Engineer: The target is the molybdopterin synthase sulfur carrier subunit from Rhodopirellula: MNEPRSIEVLLFAGASEAADGADRVIVQSHENTTASDLMKQLADQYAALAPLAQRSRLAIDQKYVSPSHVIQPGAEVALIPPVSGG

The starting antibody Fv, numbered sequentially along each of its heavy (H:) and light (L:) chains, is: VH: EVQLVQSGAEVKKPGESLKISCKGSGYSFIYKWLGWVRQMPGKGLEWMGMIFALDSETYYSEKFKVQVTISADKSISTAYLQWSSLKASDTAMYYCARGTHKRNINFAYWGQGTLVTVSS VL: DIVMTQTPLSLSVTPGQPASISCRSSQSLLLNNGNNFLHWYLQKPGQSPQLLIYEASNRASGVPDRFSGSGSGTDFTLKISRVEAEDVGVYYCMQSLPKQFTFGQGTKVEIK

Predicted structure:
Amino acid sequence: MNEPRSIEVLLFAGASEAADGADRVIVQSHENTTASDLMKQLADQYAALAPLAQRSRLAIDQKYVSPSHVIQPGAEVALIPPVSGG
Amino acid sequence: EVQLVQSGAEVKKPGESLKISCKGSGYSFIYKWLGWVRQMPGKGLEWMGMIFALDSETYYSEKFKVQVTISADKSISTAYLQWSSLKASDTAMYYCARGTHKRNINFAYWGQGTLVTVSS
Amino acid sequence: DIVMTQTPLSLSVTPGQPASISCRSSQSLLLNNGNNFLHWYLQKPGQSPQLLIYEASNRASGVPDRFSGSGSGTDFTLKISRVEAEDVGVYYCMQSLPKQFTFGQGTKVEIK
């Protein structure tokens, strides 16, 4: 029973550049989305970010999380590219 | 506006410890790499290392990796450069610098510098 | 470690004349994504360094168009089409390949 939910994902460095300079993107998702689900949804919905997403990590509320971590309403979500990432 | 404000000048003797700071404001401190750069009197710039405050992932120049410790406290948006035992050859200006969020790390923003003088 | 070599180490330039600074890397700075991880800085007397050019050829915000960067791989050039008094200082190239950065020795530019 997962209602539709939009999740804002903050972009930095090469991720922002890949998204044409955007500081964030909106990912169409659902309630009870896990970190791994969100990463897949991000890559599916933003083709320009897909290659970088494979080498990136999500930070939730300023901490790296496990793939099974459930993203709470209002959580801060950031895509953290590798140091050299484009 | 993005600002990097460094701690004040230091006058020390050989063998003393020291920790200098760089406080970032006007940006998401924990999501950016922050580097330290040394400039000895009358000499050029030397990259010392860098840190990612979210998880304290750190890279050092080979020259400096056993000489200094780079750390951060993300709760107060502050990075540190630390010596356990200063030498006269550590006399230099020390800058912190931060890259832009849109490009690879290019050090677009610089602190004002911290002058460290080590003498007998 | 990647060695960055600048030439010349000092320049004395008549105002209004061009200046050119070369930077050579011991390894290619061109990555598979087509970007050169080479940047140029100016340190004016008594000031912190400032970014002029990033990724070989892109001017940083607020940098006059008399500054231009070119080159790829191992050889890079910074040009100042018409040197002005405010351009005095030391110019550095820096490579930013992942995990290890290196500055060139610097090129001091003076007005004669």
């Amino acid at each position: 029973m997962n209602e539709p939910r939009s999740i804002e994902v903050l972009l930095f460095a090469g991720a922002s550049e890949a998204a044409d300079g955007a500081d964030r993107v909106i990912v169409q998702s659902h309630e009870n989305t896990t970190a791994s689900d969100l990463m897949k949804q991000l890559a599916d919905q933003y083709a320009a970010l897909a290659p970088l997403a494979q080498r990136s990590r999500l930070a939730i509320d300023q901490k790296y999380v496990s793939p099974s971590h459930v993203i709470q309403p209002g959580a801060e979500v950031a895509l953290i590219p590798p140091v050299s990432g484009g | 506006e993005v600002q990097l404000v460094q701690s004040g000048a230091e006058v020390k003797k050989p063998g003393e410890s020291l920790k200098i700071s760089c406080k970032g404001s006007g940006y998401s401190f924990i999501y950016k790499w922050l580097g330290w750069v040394r400039q000895m009197p009358g000499k050029g710039l030397e990259w010392m290392g860098m840190i990612f405050a979210l998880d304290s992932e750190t890279y050092y120049s080979e020259k400096f990796k056993v000489q200094v410790t780079i750390s951060a406290d993300k709760s107060i948006s502050t990075a540190y450069l630390q010596w356990s035992s200063l030498k006269a050859s550590d006399t230099a200006m020390y800058y912190c610098a931060r890259g832009t969020h849109k490009r690879n790390i290019n050090f677009a923003y610089w602190g004002q510098g911290t002058l460290v003088t080590v003498s007998s | 470690d990647i060695v960055m070599t600048q030439t010349p180490l000092s320049l004395s330039v008549t105002p209004g004349q061009p200046a050119s600074i070369s930077c050579r890397s011991s390894q290619s700075l061109l990555l598979n994504n087509g970007n050169n991880f080479l940047h140029w800085y100016l340190q004016k007397p008594g000031q912190s360094p400032q970014l002029l050019i990033y990724e070989a050829s892109n001017r940083a915000s607020g940098v006059p168009d008399r500054f231009s960067g070119s080159g790829s791989g191992t050889d890079f050039t910074l040009k100042i089409s018409r040197v002005e008094a405010e351009d005095v200082g030391v110019y550095y190239c820096m490579q930013s390949l992942p995990k290890q950065f290196t500055f060139g020795q610097g090129t001091k530019v003076e007005i004669k």

Analyst: Every structure and outcome here is a computed view of the interface, with no laboratory measurement behind it.

Engineer: Is H:Y31R with H:K102N harmful or helpful?

Analyst: Harmful, according to the prediction. CDR-H1 trades an aromatic ring for a positive charge, while CDR-H3 loses a charge. Neither the start nor this variant docks reliably, so contacts can't explain the drop.

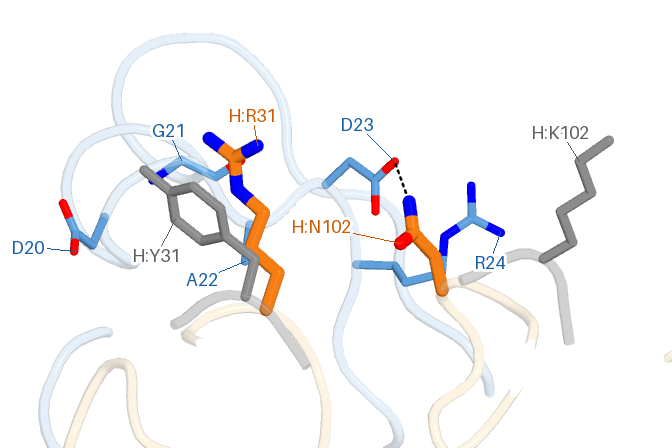
H:Y31R and H:K102N are overlaid near target Asp20 to Arg24, with old side chains gray, new ones orange and target residues blue. These views use one predicted model apiece and draw its polar contacts as dashes; a bond that most other predictions lack is treated as absent in the text.

Engineer: Does H:K102W with L:K99M leave binding unchanged?

Analyst: No, predicted binding goes down. Lysines in CDR-H3 and CDR-L3 both become hydrophobic, but no dependable binding geometry emerges.

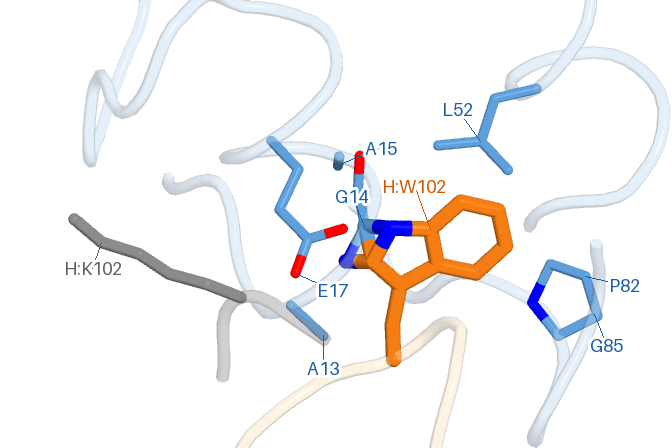
H:K102W is overlaid near target Ala13, Glu17 and Pro82.

Engineer: True or false: H:K102I with H:R103M makes the antibody a weaker binder.

Analyst: True, it is predicted to weaken. Two neighboring positive charges in CDR-H3 give way to nonpolar side chains, with no trustworthy contacts to say why that hurts.

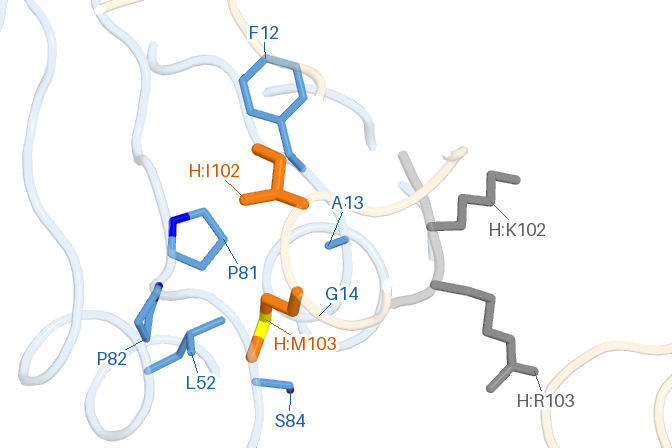
H:K102I and H:R103M are overlaid near target Phe12, Leu52 and Pro81.

Engineer: How's binding affected by H:Y31K with H:R103K?

Analyst: Negatively, in the model. CDR-H1 loses its ring, and CDR-H3 keeps its charge but gives up arginine's broad hydrogen-bonding group. The placement remains too uncertain to interpret.

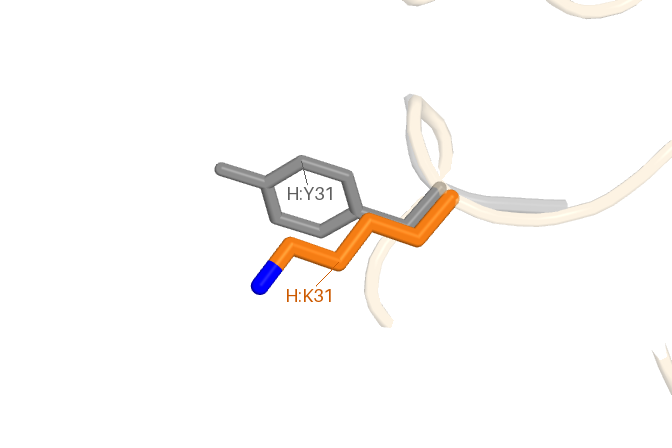
H:Y31K is overlaid with no target residue close enough to draw.

Engineer: Any binding penalty from H:Y31V with H:W33Y?

Analyst: Yes, a predicted penalty. Both CDR-H1 side chains shrink, which could remove packing surface, though no reliable structure supports that reading.

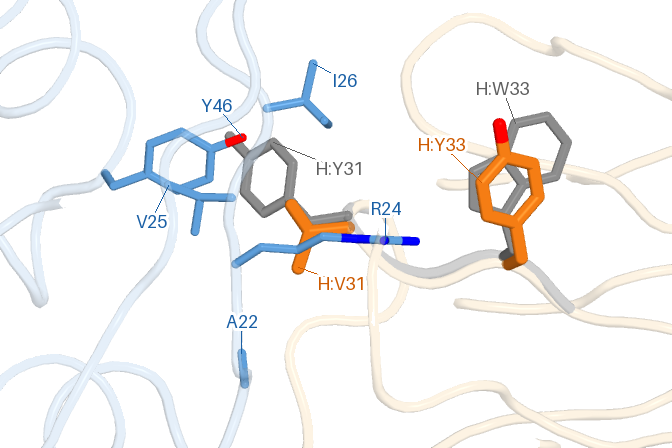
H:Y31V and H:W33Y are overlaid near target Arg24, Ile26 and Tyr46.

Engineer: Is H:Y31D with H:K32Y harmful or helpful?

Analyst: Harmful, as modelled. The tyrosine effectively moves one place along CDR-H1 and the loop becomes more negative. What it touches is unresolved.

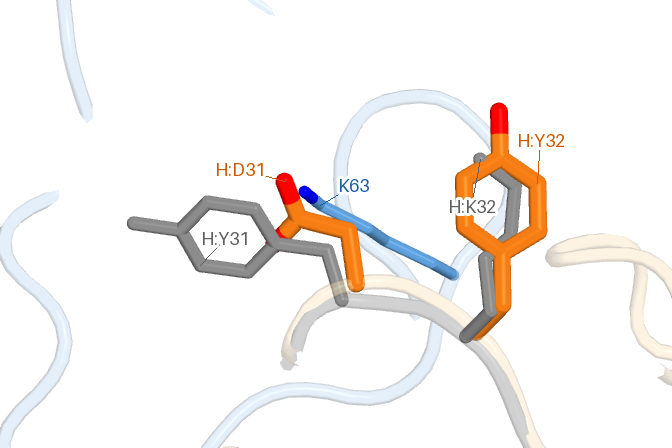
H:Y31D and H:K32Y are overlaid near target Lys63.

Engineer: Does H:W33L with L:K99W leave binding unchanged?

Analyst: No, computed binding falls. CDR-H1 loses a tryptophan and CDR-L3 gains one in place of a charge, still without a settled position on the target.

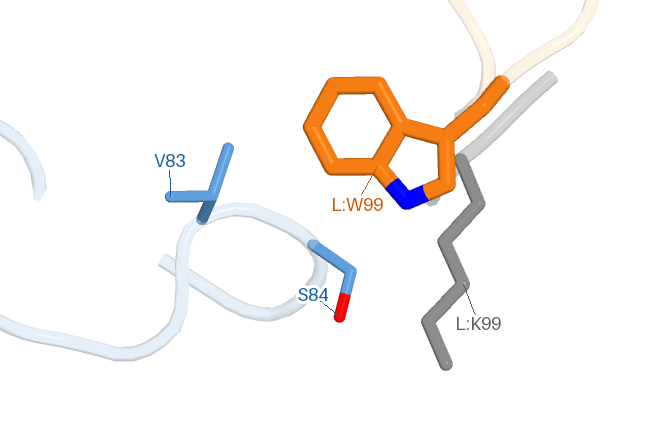
L:K99W is shown with target Val83 and Ser84.

Engineer: True or false: H:S28D with H:Y31S weakens binding.

Analyst: True, by the prediction. CDR-H1 gains an acid and swaps a large ring for a small polar group. The contacts are too doubtful to supply a reason.

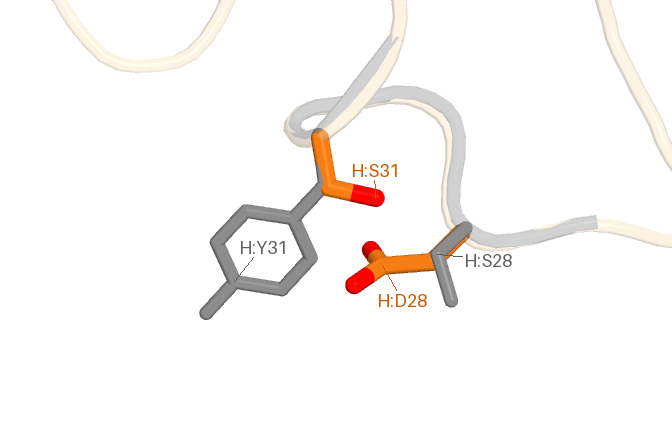
H:S28D and H:Y31S are overlaid with no target residue within drawing range.

Engineer: How's binding affected by H:I30L with H:Y31I?

Analyst: Negatively, the model suggests, again without clear contacts. Every replacement of H:Tyr31 so far accompanies a loss, hinting that its ring matters, though each comes with a second edit. The start remains the working design.

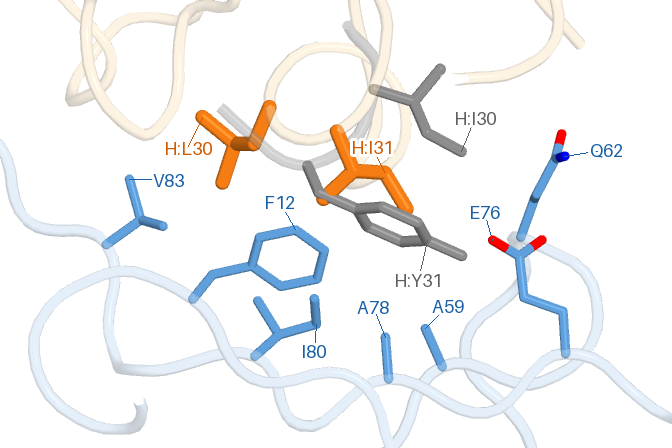
H:I30L and H:Y31I are shown with target Phe12, Gln62, Glu76 and Ile80.

Engineer: Any binding penalty from L:L31H with L:F37Y?

Analyst: None; it's a predicted bonus. The antibody now takes a well-defined position, with L:His31 and L:Tyr37 in CDR-L1 both hydrogen-bonding to the backbone of target Ser84. Leucine and phenylalanine side chains cannot make such bonds, so the new polar groups plausibly anchor the target's tail. Neither edit is isolated, and both enter the working design.

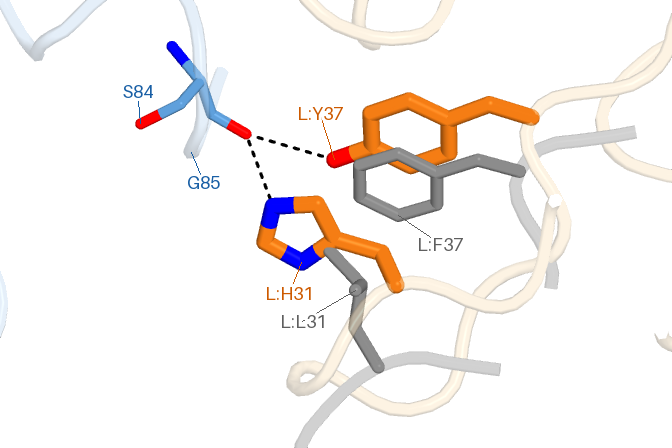
L:L31H and L:F37Y are shown with target Ser84 and Gly85.

Engineer: Is H:K32Y with L:N35K harmful or helpful?

Analyst: Very harmful, in the prediction. Beforehand, H:Lys32 only grazes target Phe12 and L:Asn35 has no consistent partner; afterward, the whole docking becomes uncertain. Those sparse contacts don't explain so large a loss.

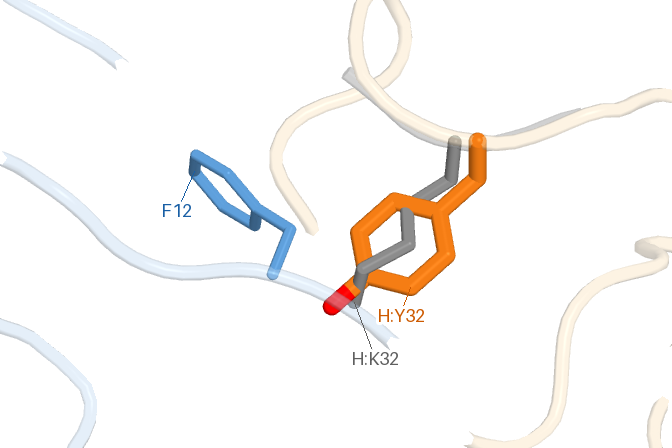
H:K32Y is shown with target Phe12.

Engineer: Does H:K32Y with L:Y37F leave binding unchanged?

Analyst: No, modelled binding goes down, and the placement becomes unreliable. Phenylalanine lacks the hydroxyl that lets L:Tyr37 bond to the backbone of target Ser84, a plausible cost. But H:K32Y has now appeared in three losing pairs, so it may share the blame.

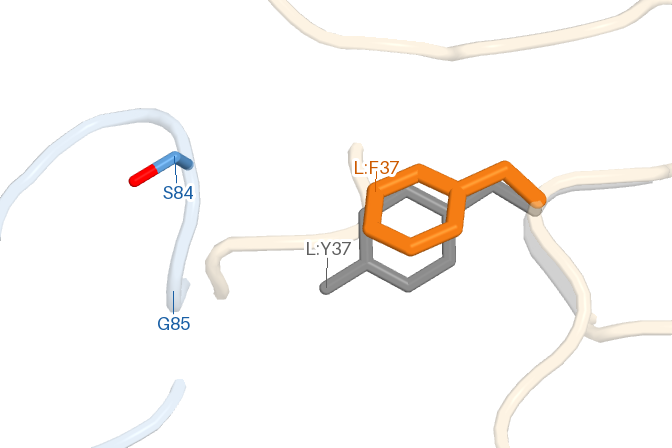
L:Y37F is overlaid near target Ser84 and Gly85.

Engineer: True or false: L:H31L with L:K99D makes it a weaker binder.

Analyst: False; its predicted binding barely shifts. The bond from L:His31 to target Ser84 disappears, as does L:Lys99's contact with target Val83, and neither replacement finds a steady partner. Elsewhere, H:Ser28 meets target Phe12 and H:Ile30 meets target Gln62, while H:Leu54 leaves target Ile80.

Those gains may offset the losses, or the histidine may be dispensable while L:Tyr37 remains. The working design keeps L:His31 and L:Lys99.

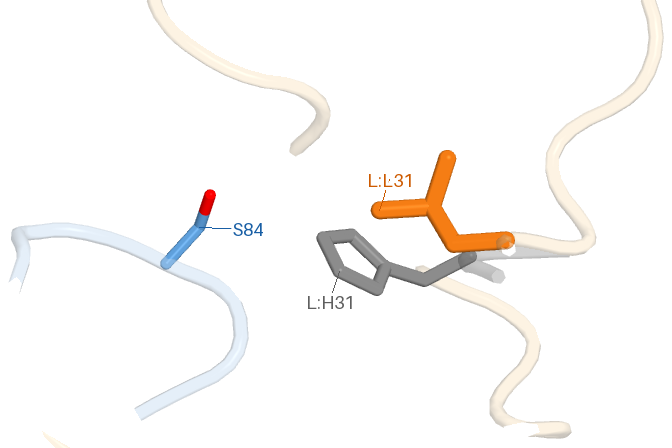
L:H31L is shown with target Ser84.

Engineer: How's binding affected by H:M50H with H:L54F?

Analyst: Very negatively, as computed. In CDR-H2, H:Met50 just brushes target Val83, while H:Leu54 nestles among target Ala59, Gln62, Tyr64 and Ile80. The variant has no dependable placement. A rigid ring may fit that patch poorly, or histidine may disturb the packing around the former methionine; this pair can't separate the two.

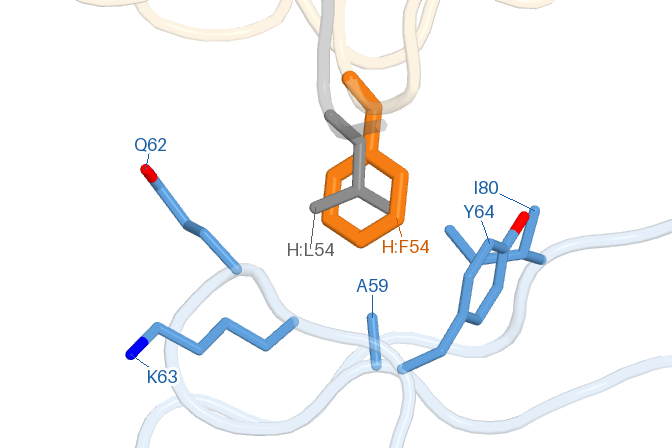
H:L54F is shown with target Ala59, Gln62, Tyr64 and Ile80.

Engineer: Any binding penalty from H:I105L with L:N35K?

Analyst: None; the model gives it a bonus. In CDR-H3, H:Ile105 hardly reaches target Val83, whereas leucine rests against it, perhaps because its branch lies farther from the backbone. In CDR-L1, the previously unengaged position now forms a salt bridge from L:Lys35 to Glu17 on a target helix. H:Ile30 also gains contact with target Gln62.

Either edit could drive the gain, and both join the working design. Since L:N35K is tolerated here, H:K32Y looks the likelier cause of their earlier joint loss.

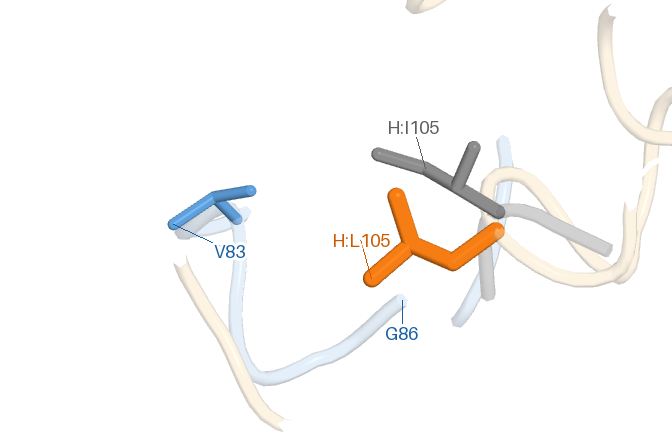
H:I105L is shown with target Val83 and Gly86.

Engineer: Is H:L54Y with H:D55I harmful or helpful?

Analyst: Severely harmful, the prediction says. H:Leu54 has been filling the patch between target Ala59, Gln62, Tyr64 and Ile80, with H:Asp55 lying against that same tyrosine. After the edits, the docking is no longer credible. Both aromatic replacements of H:Leu54 accompany large losses, suggesting limited room, although removing the neighboring acid could also matter.

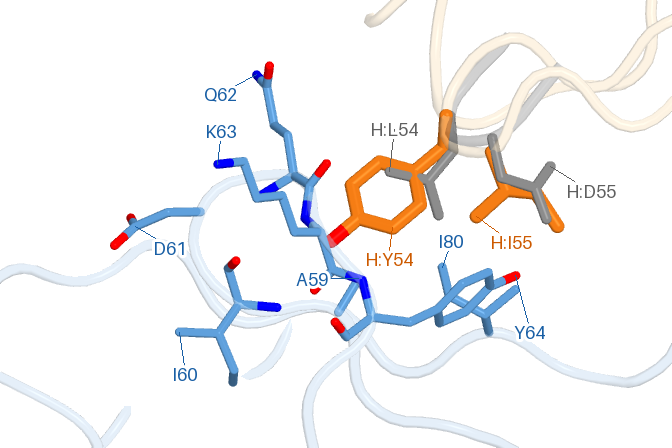
H:L54Y and H:D55I are overlaid near target Ala59, Gln62, Tyr64 and Ile80.

Engineer: Does H:I30V with H:N104Y leave binding unchanged?

Analyst: No, predicted binding goes up. H:Asn104 in CDR-H3 only skims target Ala13 and Gly86, but tyrosine packs against target Phe12, Ala13, Pro81 and Gly85. Its broad ring spans two target loop segments, offering a flat face suited to phenylalanine and proline. H:Leu105 also picks up target Ser84.

H:Val30 simply keeps isoleucine's contact with target Gln62, so the visible change centers on the tyrosine, though its effect isn't isolated. The working design takes both edits.

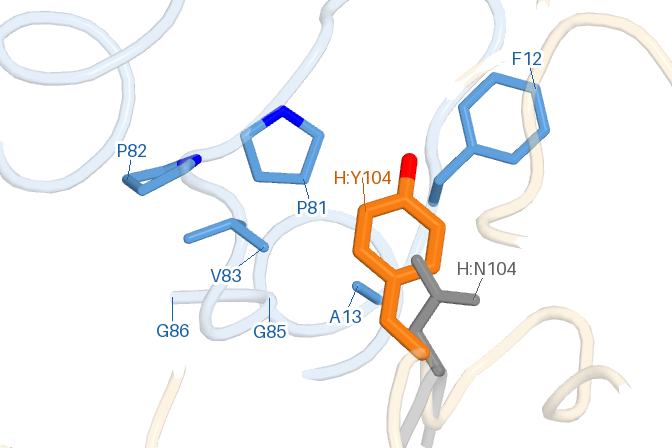
H:N104Y is shown with target Phe12, Ala13, Pro81 and Gly85.

Engineer: True or false: H:V30I with H:Y31K weakens binding.

Analyst: True, it is predicted to become far weaker, with no reliable placement. Before the edits, H:Val30 touches target Gln62, and H:Tyr31 lies against target Phe12, Glu76, Ala78 and Ile80 while hydrogen-bonding to that glutamate. Lysine could in principle pair with the acid, but cannot reproduce the ring's packing. Earlier working designs accommodate H:Ile30, so losing the tyrosine is the more probable cause.

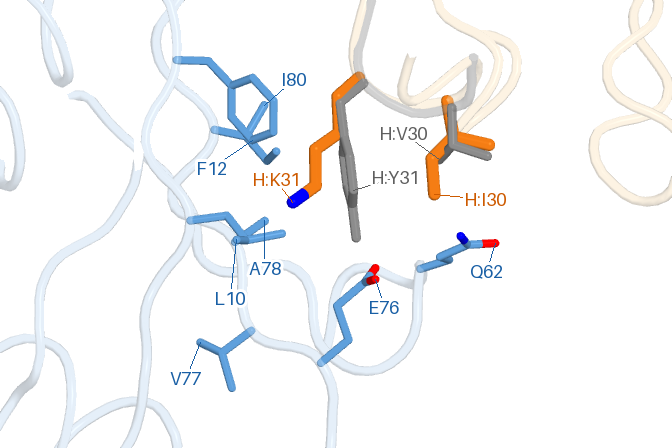
H:V30I and H:Y31K are overlaid near target Phe12, Gln62, Glu76 and Ile80.

Engineer: Which design comes out best overall?

Analyst: The one carrying H:I30V, H:N104Y, H:I105L, L:L31H, L:N35K and L:F37Y. It has a confidently modelled interface and is predicted to bind far better than the start: VH: EVQLVQSGAEVKKPGESLKISCKGSGYSFVYKWLGWVRQMPGKGLEWMGMIFALDSETYYSEKFKVQVTISADKSISTAYLQWSSLKASDTAMYYCARGTHKRYLNFAYWGQGTLVTVSS VL: DIVMTQTPLSLSVTPGQPASISCRSSQSLLHNNGKNYLHWYLQKPGQSPQLLIYEASNRASGVPDRFSGSGSGTDFTLKISRVEAEDVGVYYCMQSLPKQFTFGQGTKVEIK

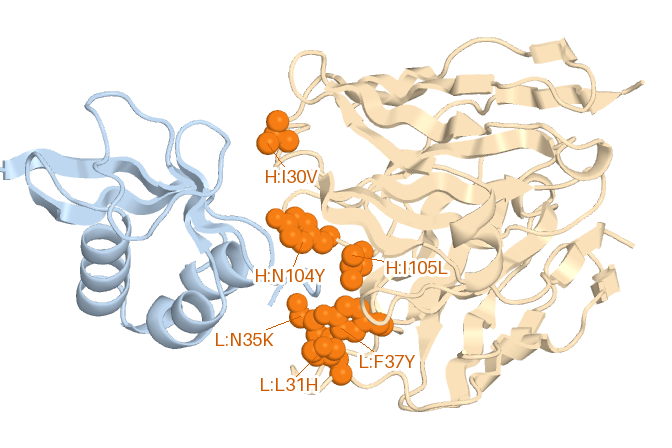
The final complex shows the target in pale blue and the binder in pale orange, with side chains that differ from the start as orange spheres.

Engineer: What does this target want from a binder?

Analyst: The predictions favor aromatic packing around target Phe12, supplied by H:Tyr31 and H:Tyr104, and a medium-sized aliphatic side chain, H:Leu54, between target Tyr64 and Ile80. H:Phe52 also covers that isoleucine. Along the target's tail, they favor nonpolar surface around Val83, from H:Trp33, H:Leu105 and L:Pro98, plus a hydrogen bond from L:Tyr37 to the backbone of target Ser84. L:His31 seems less important, as its bond is not among the final contacts.

Polar contacts complete the modelled site. The positive side chains of H:Arg103 and L:Lys35 pair with target Glu17, and H:His101 hydrogen-bonds to target Asp23 and the backbone of target Leu11 and Ala13. H:Lys102 and framework H:Lys74 bond to the backbone of target Gly21 and Gln62, respectively.

The predictions disfavor replacing H:Tyr31 or H:Lys102, putting a ring in place of H:Leu54, and introducing H:K32Y, though each of these warnings is inferred from paired edits.